A nanobody against a Drosophila erecta fibrinogen C-terminal domain

The target was a fibrinogen C-terminal domain-containing protein from the fruit fly Drosophila erecta, and the sequence used may represent just one of its domains.

Target sequence: MTASEPQELLVLLEDYKQDKRYQLYDNFTIGPEDKKYILESTGKSIGDAGDSLEYHLGMSFSTIDRKNDWTGPTGCAQQFKGAWWFRSCLTSHLFGLFGEDQSGRGILWTTFRDVPYVMKRAQMMIRPRRVSQSLG

Starting nanobody (VHH) sequence: EVQLVESGGGVVQPGGSLRLSCAASGSSFRPYASAWYRQAPGKQRELVALINLYGIIISADSVKGRFTISRVNAKDTVYLQMNSLRPEDTALYYCYMDVKKNKKYSPYWGQGTLVTVSS

The predicted pose of the binder on its target:
Amino acid sequence: MTASEPQELLVLLEDYKQDKRYQLYDNFTIGPEDKKYILESTGKSIGDAGDSLEYHLGMSFSTIDRKNDWTGPTGCAQQFKGAWWFRSCLTSHLFGLFGEDQSGRGILWTTFRDVPYVMKRAQMMIRPRRVSQSLG
Amino acid sequence: EVQLVESGGGVVQPGGSLRLSCAASGSSFRPYASAWYRQAPGKQRELVALINLYGIIISADSVKGRFTISRVNAKDTVYLQMNSLRPEDTALYYCYMDVKKNKKYSPYWGQGTLVTVSS
Repeated sequence: MTASEPQELLVLLEDYKQDKRYQLYDNFTIGPEDKKYILESTGKSIGDAGDSLEYHLGMSFSTIDRKNDWTGPTGCAQQFKGAWWFRSCLTSHLFGLFGEDQSGRGILWTTFRDVPYVMKRAQMMIRPRRVSQSLG
Repeated sequence: EVQLVESGGGVVQPGGSLRLSCAASGSSFRPYASAWYRQAPGKQRELVALINLYGIIISADSVKGRFTISRVNAKDTVYLQMNSLRPEDTALYYCYMDVKKNKKYSPYWGQGTLVTVSS
């Protein structure tokens, strides 16, 4: 998806108290399928949600069927019922179970409130980066 | 430099208990994730239990209900309480910590402490 051109990633978040925050990344790069869609880069970011992707840099994408995290046969995707660039395991997970608020399996962006606080809504949007629109 | 020192291994009878400790040395040390891994002879290293900075815990199915991971924030120490030990728990147990350094998380491993469960 983003293998050949620089992309910006916009993450939009809303918690259950209607607090809306964002994080904008200026160089979002995912590797190709034969590298298991590794999260290669997020670049610099700006926003009020904080950077909960940094922990995941350099990890391949894991699903319930494909365990590319550091937990071996235990598998983060199975434990958290989702798909993400899991490591050991996460600081974010935007494909978590909707409505979960106490198991750590919900939609998470830990820098939002510096705890595993569940989000009400999350959106990820990708666009081509332009020089006049780059961060910094 | 971060160094991890495990202790608490030894020989114990089936059904017994042990508590493993892992102490980290180094000032300003704040691991994001702390874990115990184990490796039995001829087998791959496997995660036993993990606790992260936010209190999320993951345990292997083979040890759920028997092993408990915990961390004391003020001491930079992680523990593994091992109850109802079985011969298949015999392994070299490694402490692991995932520490942020220069905007990157890097793994640190201890040397391992041997746990032997035999009658």

The site combined helical target residues, including Glu54, Tyr55, Gln79 and Phe80, with loop residues such as Trp70, Thr71, Arg87 to Thr91, and Pro116. Numbering ran sequentially along each chain, with no antibody scheme applied. All structures and changes in binding were computed predictions, and none was measured. Every substitution was made in the binder, on the running best.

Trial 1 introduced p.Asp98Gly/p.Tyr105Lys in CDR3 and ranked lower than the starting design. Binder Asp98 had rested against target Trp70 and Arg87, while binder Tyr105 had packed on target Tyr55 and Arg87 and made a backbone hydrogen bond to that arginine. The variant could not be placed reliably. Losing the aspartate side chain or putting a positive charge near Arg87 could each have hurt.

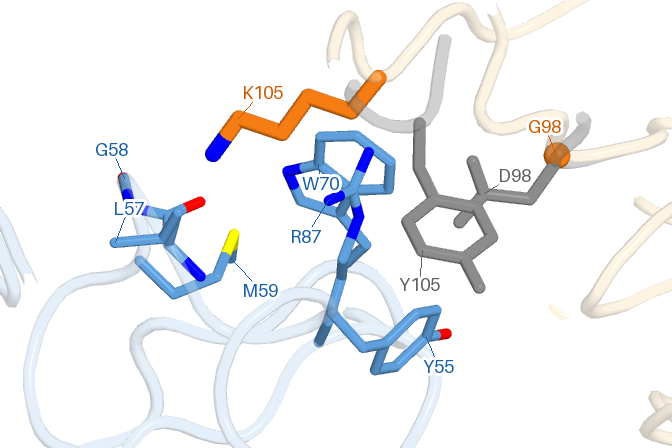
Binder p.Asp98Gly/p.Tyr105Lys overlaid on the earlier pose near target Tyr55, Trp70 and Arg87, with old side chains gray, new ones orange and target residues blue. Here and below, any dashes link polar atoms that lie close in one sampled model; the discussion ignores those that don't recur across predictions.

With p.Pro107Lys in CDR3, trial 2 ranked far higher and became the running best. Lysine lay against target Trp70, as proline had, but its neighbors' contacts changed. Binder Asp98 reached target Tyr55, and binder Tyr105 gave up its backbone hydrogen bond to Arg87 while gaining packing and a hydrogen bond with target Glu54. Removing proline's backbone constraint may have let the loop settle better, and lysine's long, charged side chain can suit an indole ring.

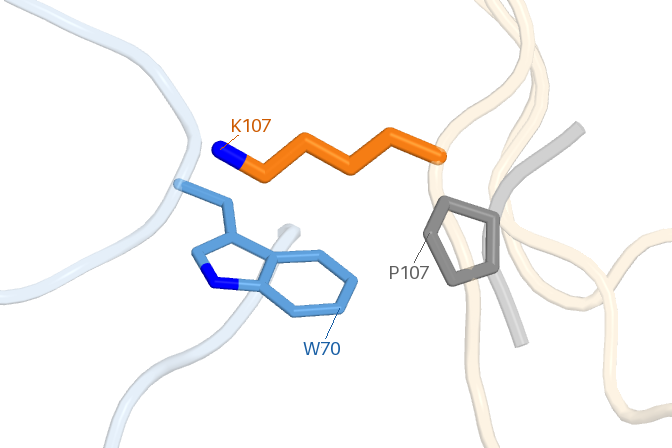
Binder p.Pro107Lys beside target Trp70.

Trial 3, p.Lys100Tyr in CDR3, ranked far lower. Binder Lys100 had formed a salt bridge with target Glu54, whereas the neutral tyrosine found no lasting partner. Binder Tyr105 also lost its hold on Glu54, suggesting that the charge pair helped position this stretch of the loop.

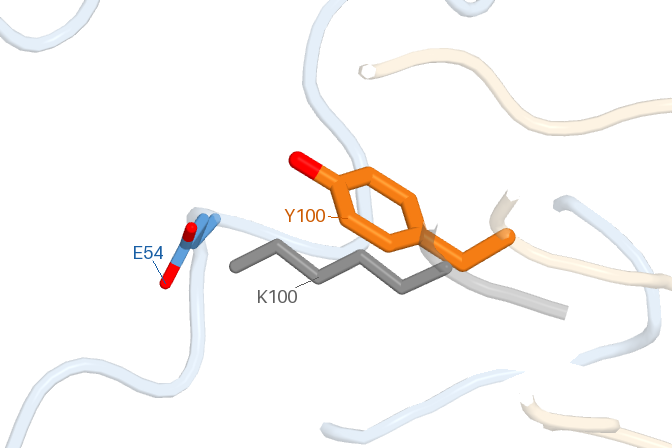
Binder p.Lys100Tyr beside target Glu54.

Trial 4 combined p.Tyr32Gln in CDR1 with p.Tyr105His in CDR3. It ranked higher, and both substitutions were carried forward. Binder Gln32 packed on target Tyr55, as the tyrosine had. Binder His105 kept the hydrogen bond to Glu54 and the packing on Tyr55, Trp70 and Arg87, though it no longer packed on Glu54. Binder Asp98 gained contact with target Ser88. The smaller polar side chains may have allowed a closer fit, but neither could be credited alone.

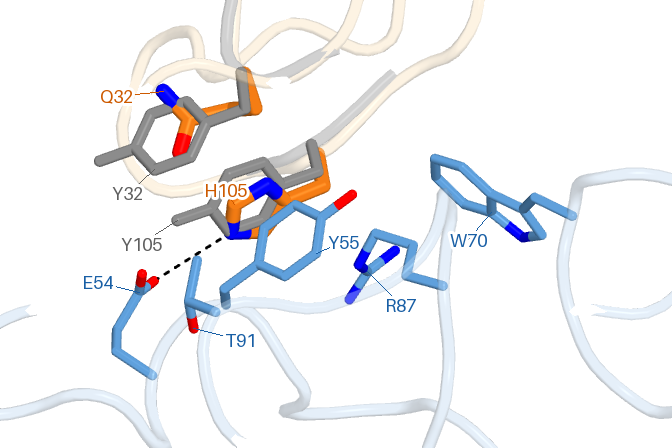
Binder p.Tyr32Gln/p.Tyr105His among target Glu54, Tyr55, Trp70, Arg87 and Thr91.

The CDR2 substitution p.Ser59Gly left the rank about the same in trial 5, and the running best stood. Serine and glycine both only grazed target Gln79, so the hydroxyl seemed to contribute little.

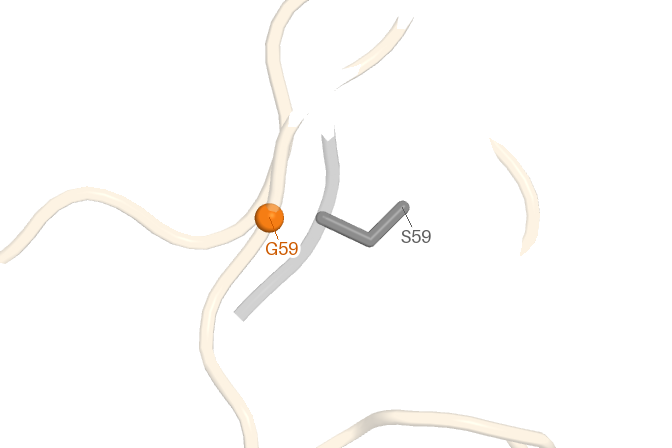
Binder p.Ser59Gly, with no target residue near enough to draw.

In trial 6, p.Asp98Ala/p.His105Gln in CDR3 ranked far lower. Binder Asp98 had been hydrogen bonded to target Tyr55 and packed against Tyr55, Trp70 and Ser88, while binder His105 had engaged Glu54, Tyr55, Trp70 and Arg87. No dependable model of the complex emerged. Alanine cannot make the aspartate's hydrogen bond and glutamine has no ring to pack, so either loss might have been responsible.

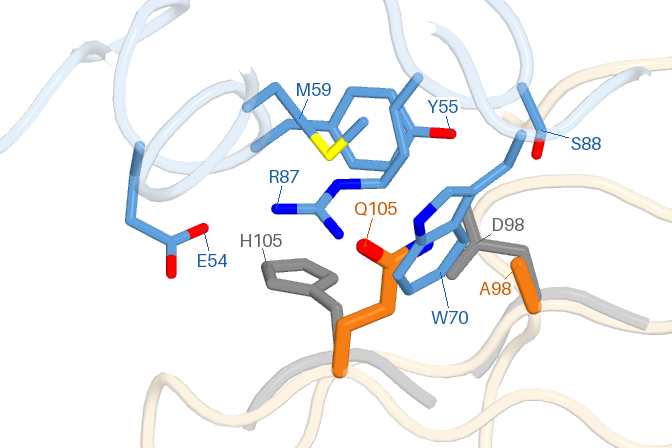
Binder p.Asp98Ala/p.His105Gln overlaid on the earlier pose near target Glu54, Tyr55, Trp70, Arg87 and Ser88.

Trial 7 paired p.Leu50Met in CDR2 with p.Asp98Tyr in CDR3 and ranked far lower. Both original residues had packed on target Ser88, and the variant's placement was uncertain. A bulky tyrosine might have crowded the space between target Tyr55 and Trp70, although the methionine could not be ruled out as a cause.

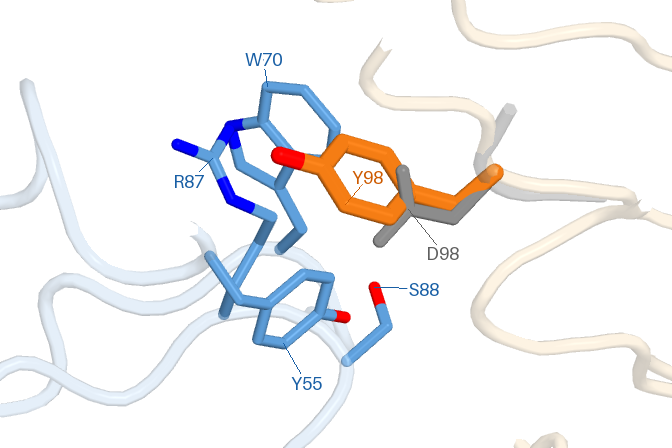
Binder p.Asp98Tyr overlaid on the earlier pose near target Tyr55, Trp70, Arg87 and Ser88.

The CDR3 reversion p.Lys107Pro, in trial 8, ranked far lower. Both residues packed on target Trp70, so the contacts did not account for the drop. The result agreed with trial 2, now with different residues at binder positions 32 and 105, and was consistent with either an unfavorable proline backbone or a useful lysine side chain.

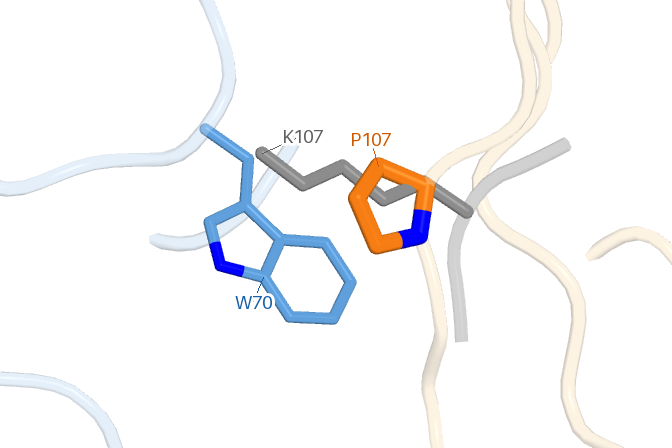
Binder p.Lys107Pro beside target Trp70.

Trial 9 tested p.Ser59Thr in CDR2, which ranked about level with the running best and was not kept. Threonine lacked even serine's faint touch on target Gln79, again suggesting a peripheral position.

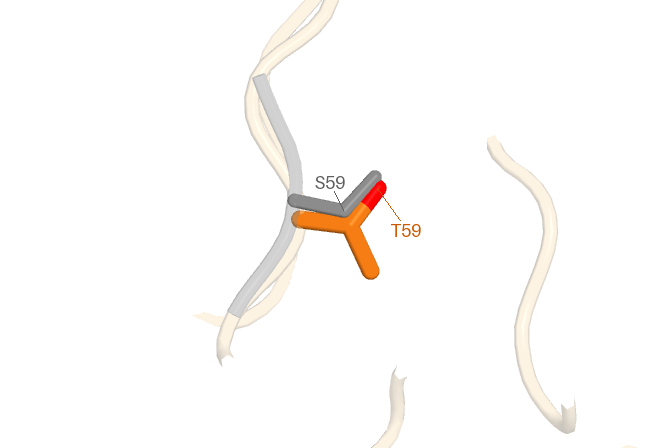
Binder p.Ser59Thr, with no target residue within drawing range.

For trial 10, the CDR2 pair p.Leu50Arg/p.Ser59Thr ranked far lower. Binder Leu50 had sat against target Ser88, and the variant yielded no trustworthy binding orientation. Because the threonine alone had been neutral, arginine was the likely cause. Its long, charged side chain probably fitted poorly where a compact hydrophobic one had been.

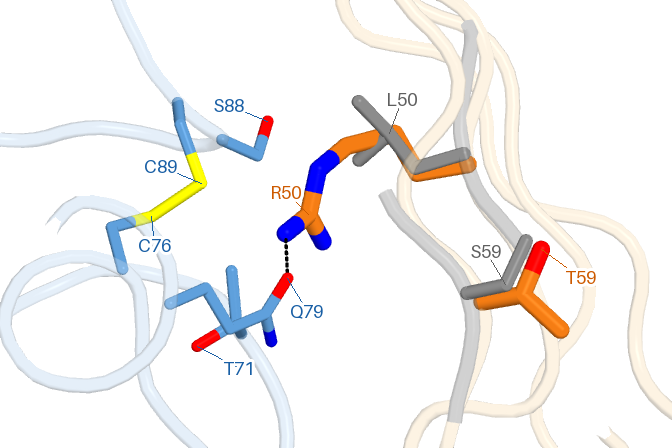
Binder p.Leu50Arg/p.Ser59Thr overlaid on the earlier pose near target Thr71, Gln79, Ser88 and Cys89.

Another CDR2 pair, p.Ile58Thr/p.Ser59His, ranked far lower in trial 11. Binder Ile58 had packed on target Gln79 and Phe80, but the smaller, more polar threonine kept only Gln79. Histidine, like serine, merely brushed Gln79. Farther away, binder Tyr96 stopped packing on target Ser88, and binder Asp98 on target Tyr55. Lost hydrophobic contact with Phe80 was the more plausible explanation, though the histidine was never tested alone.

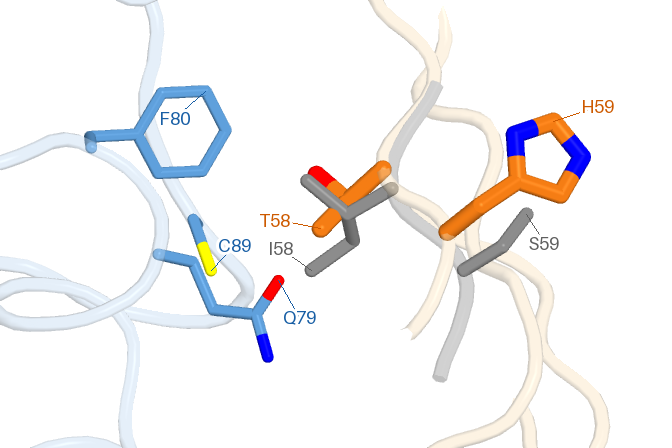
Binder p.Ile58Thr/p.Ser59His near target Gln79, Phe80 and Cys89.

Trial 12 made p.Ala33Gln in CDR1 and ranked far lower. Binder Ala33 had packed on target Ser88. Glutamine instead packed on target Tyr55 and hydrogen bonded to it and to the backbone of Cys89 and Leu90. Other contacts appeared too, including a salt bridge from binder Asp61 to target Arg105. However, binder Tyr37 lost its hydrogen bond to the target Thr71 backbone, binder Leu50 left Ser88, and binder Tyr54 left target Asp114. The larger side chain seemed to have shifted the whole nanobody, at a cost the new bonds did not repay.

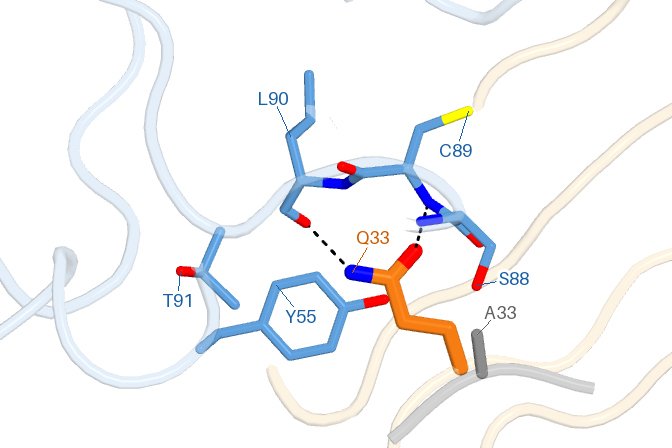
Binder p.Ala33Gln among target Tyr55, Ser88, Cys89, Leu90 and Thr91.

Trial 13 joined p.Ser59Phe in CDR2 to p.Tyr96Phe in CDR3 and ranked lower. Binder Phe59 had no persistent target contact. Binder Tyr96 had packed on target Ser88 and hydrogen bonded to it, whereas Phe96 only skimmed Trp70 and Ser88. The missing hydroxyl was the likelier cause, although the pairing left that open.

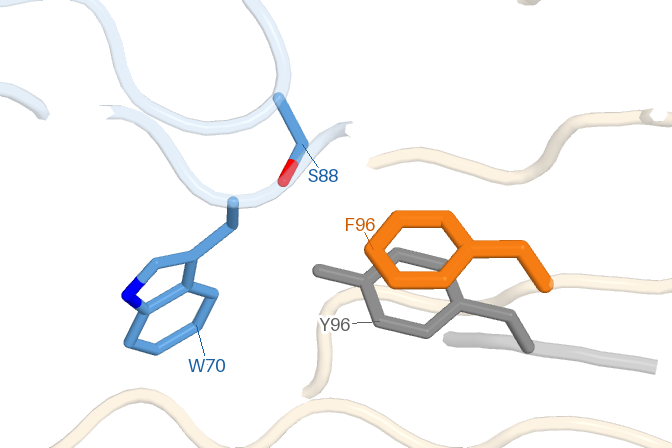
Binder p.Tyr96Phe near target Trp70 and Ser88.

On its own, p.Tyr96Ser in CDR3 ranked lower in trial 14. Serine retained a hydroxyl but lost touch with target Ser88, presumably because it was too short. Binder Asp98 lost its hydrogen bond and packing with target Tyr55. In the framework, binder Tyr37 switched its hydrogen bond from the backbone of target Thr71 to that of Trp70, and binder Lys64 came near the like charge of target Arg105.

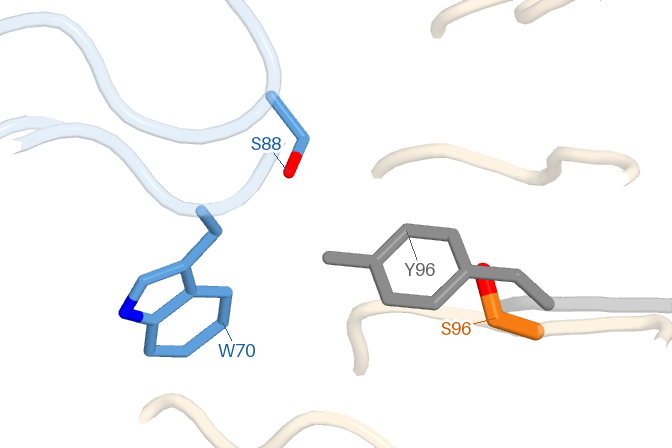
Binder p.Tyr96Ser near target Trp70 and Ser88.

In trial 15, p.Ile56Val/p.Asp98Leu, spanning CDR2 and CDR3, ranked far lower. Binder Ile56 had packed on target Phe80 and Pro116. Valine offered less hydrophobic surface, and leucine could not replace the hydrogen bond from binder Asp98 to target Tyr55. The complex was too uncertain to read new contacts from. Every variant lacking Asp98 had ended this way, though each also carried another substitution.

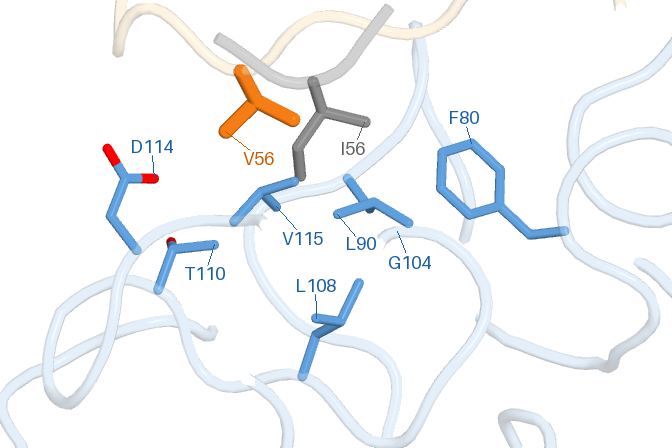
Binder p.Ile56Val overlaid on the earlier pose near target Phe80, Leu90, Gly104 and Thr110.

Trial 16, with p.Tyr96Asn in CDR3, ranked lower. Asparagine held no stable contact in place of tyrosine's with target Ser88. Binder Asp98 also slipped off Ser88, and binder Tyr37 lost its hydrogen bond to the target Thr71 backbone. Taken with the phenylalanine and serine variants, this suggested that the position needed both the ring's reach and a hydrogen bonding group at its tip.

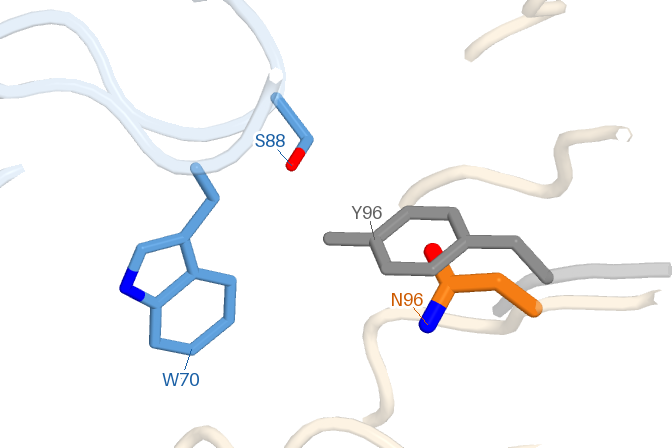
Binder p.Tyr96Asn near target Trp70 and Ser88.

Trial 17 combined p.Asn52Met in CDR2 with p.His105Tyr in CDR3, ranked higher and became the running best. Binder Asn52 had hydrogen bonded to the backbone of target Leu90, while methionine packed on Phe80 and Cys89, a nonpolar patch suited to its flexible side chain. The restored binder Tyr105 kept histidine's contacts and added packing on target Glu54. Better packing at either position might have outweighed the lost hydrogen bond, but the contributions were not separated.

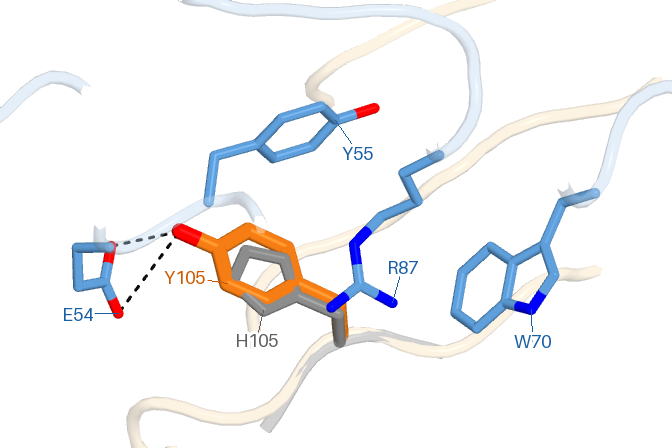
Binder p.His105Tyr among target Glu54, Tyr55, Trp70 and Arg87.

That design was the best overall. It differed from the start by p.Tyr32Gln/p.Asn52Met/p.Pro107Lys, ranked far higher, and had a confidently predicted interface.

Final nanobody sequence: EVQLVESGGGVVQPGGSLRLSCAASGSSFRPQASAWYRQAPGKQRELVALIMLYGIIISADSVKGRFTISRVNAKDTVYLQMNSLRPEDTALYYCYMDVKKNKKYSKYWGQGTLVTVSS

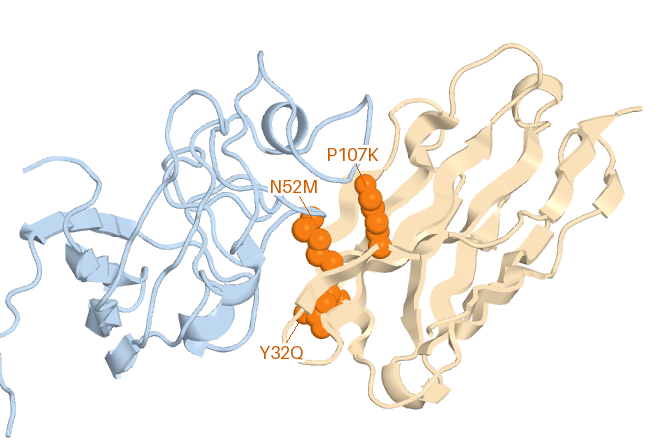
The final complex, with the target pale blue, the binder pale orange and side chains that differ from the start as orange spheres.

The predictions favored a CDR3 that matched the charged and aromatic patch of target Glu54, Tyr55, Trp70 and Arg87. Single substitutions supported binder Lys100 for the salt bridge to Glu54, Lys107 against Trp70, and Tyr96 for the hydrogen bond to Ser88. Paired substitutions suggested keeping Asp98 beside Tyr55 and a hydrogen bonding ring, tyrosine or histidine, at position 105. Around target Ser88, the models preferred a small Ala33 and probably a compact, nonpolar Leu50. Target Phe80, Cys89 and Pro116 appeared to suit hydrophobic side chains such as binder Met52, Ile56 and Ile58, though none was varied alone. Binder Gln32 was compatible with target Tyr55, and position 59 tolerated glycine or threonine. The predictions argued against proline at binder position 107, losing the positive charge at 100, removing the reach or hydroxyl at 96, adding bulk at 33 and, less directly, arginine at 50, threonine at 58 or replacing Asp98.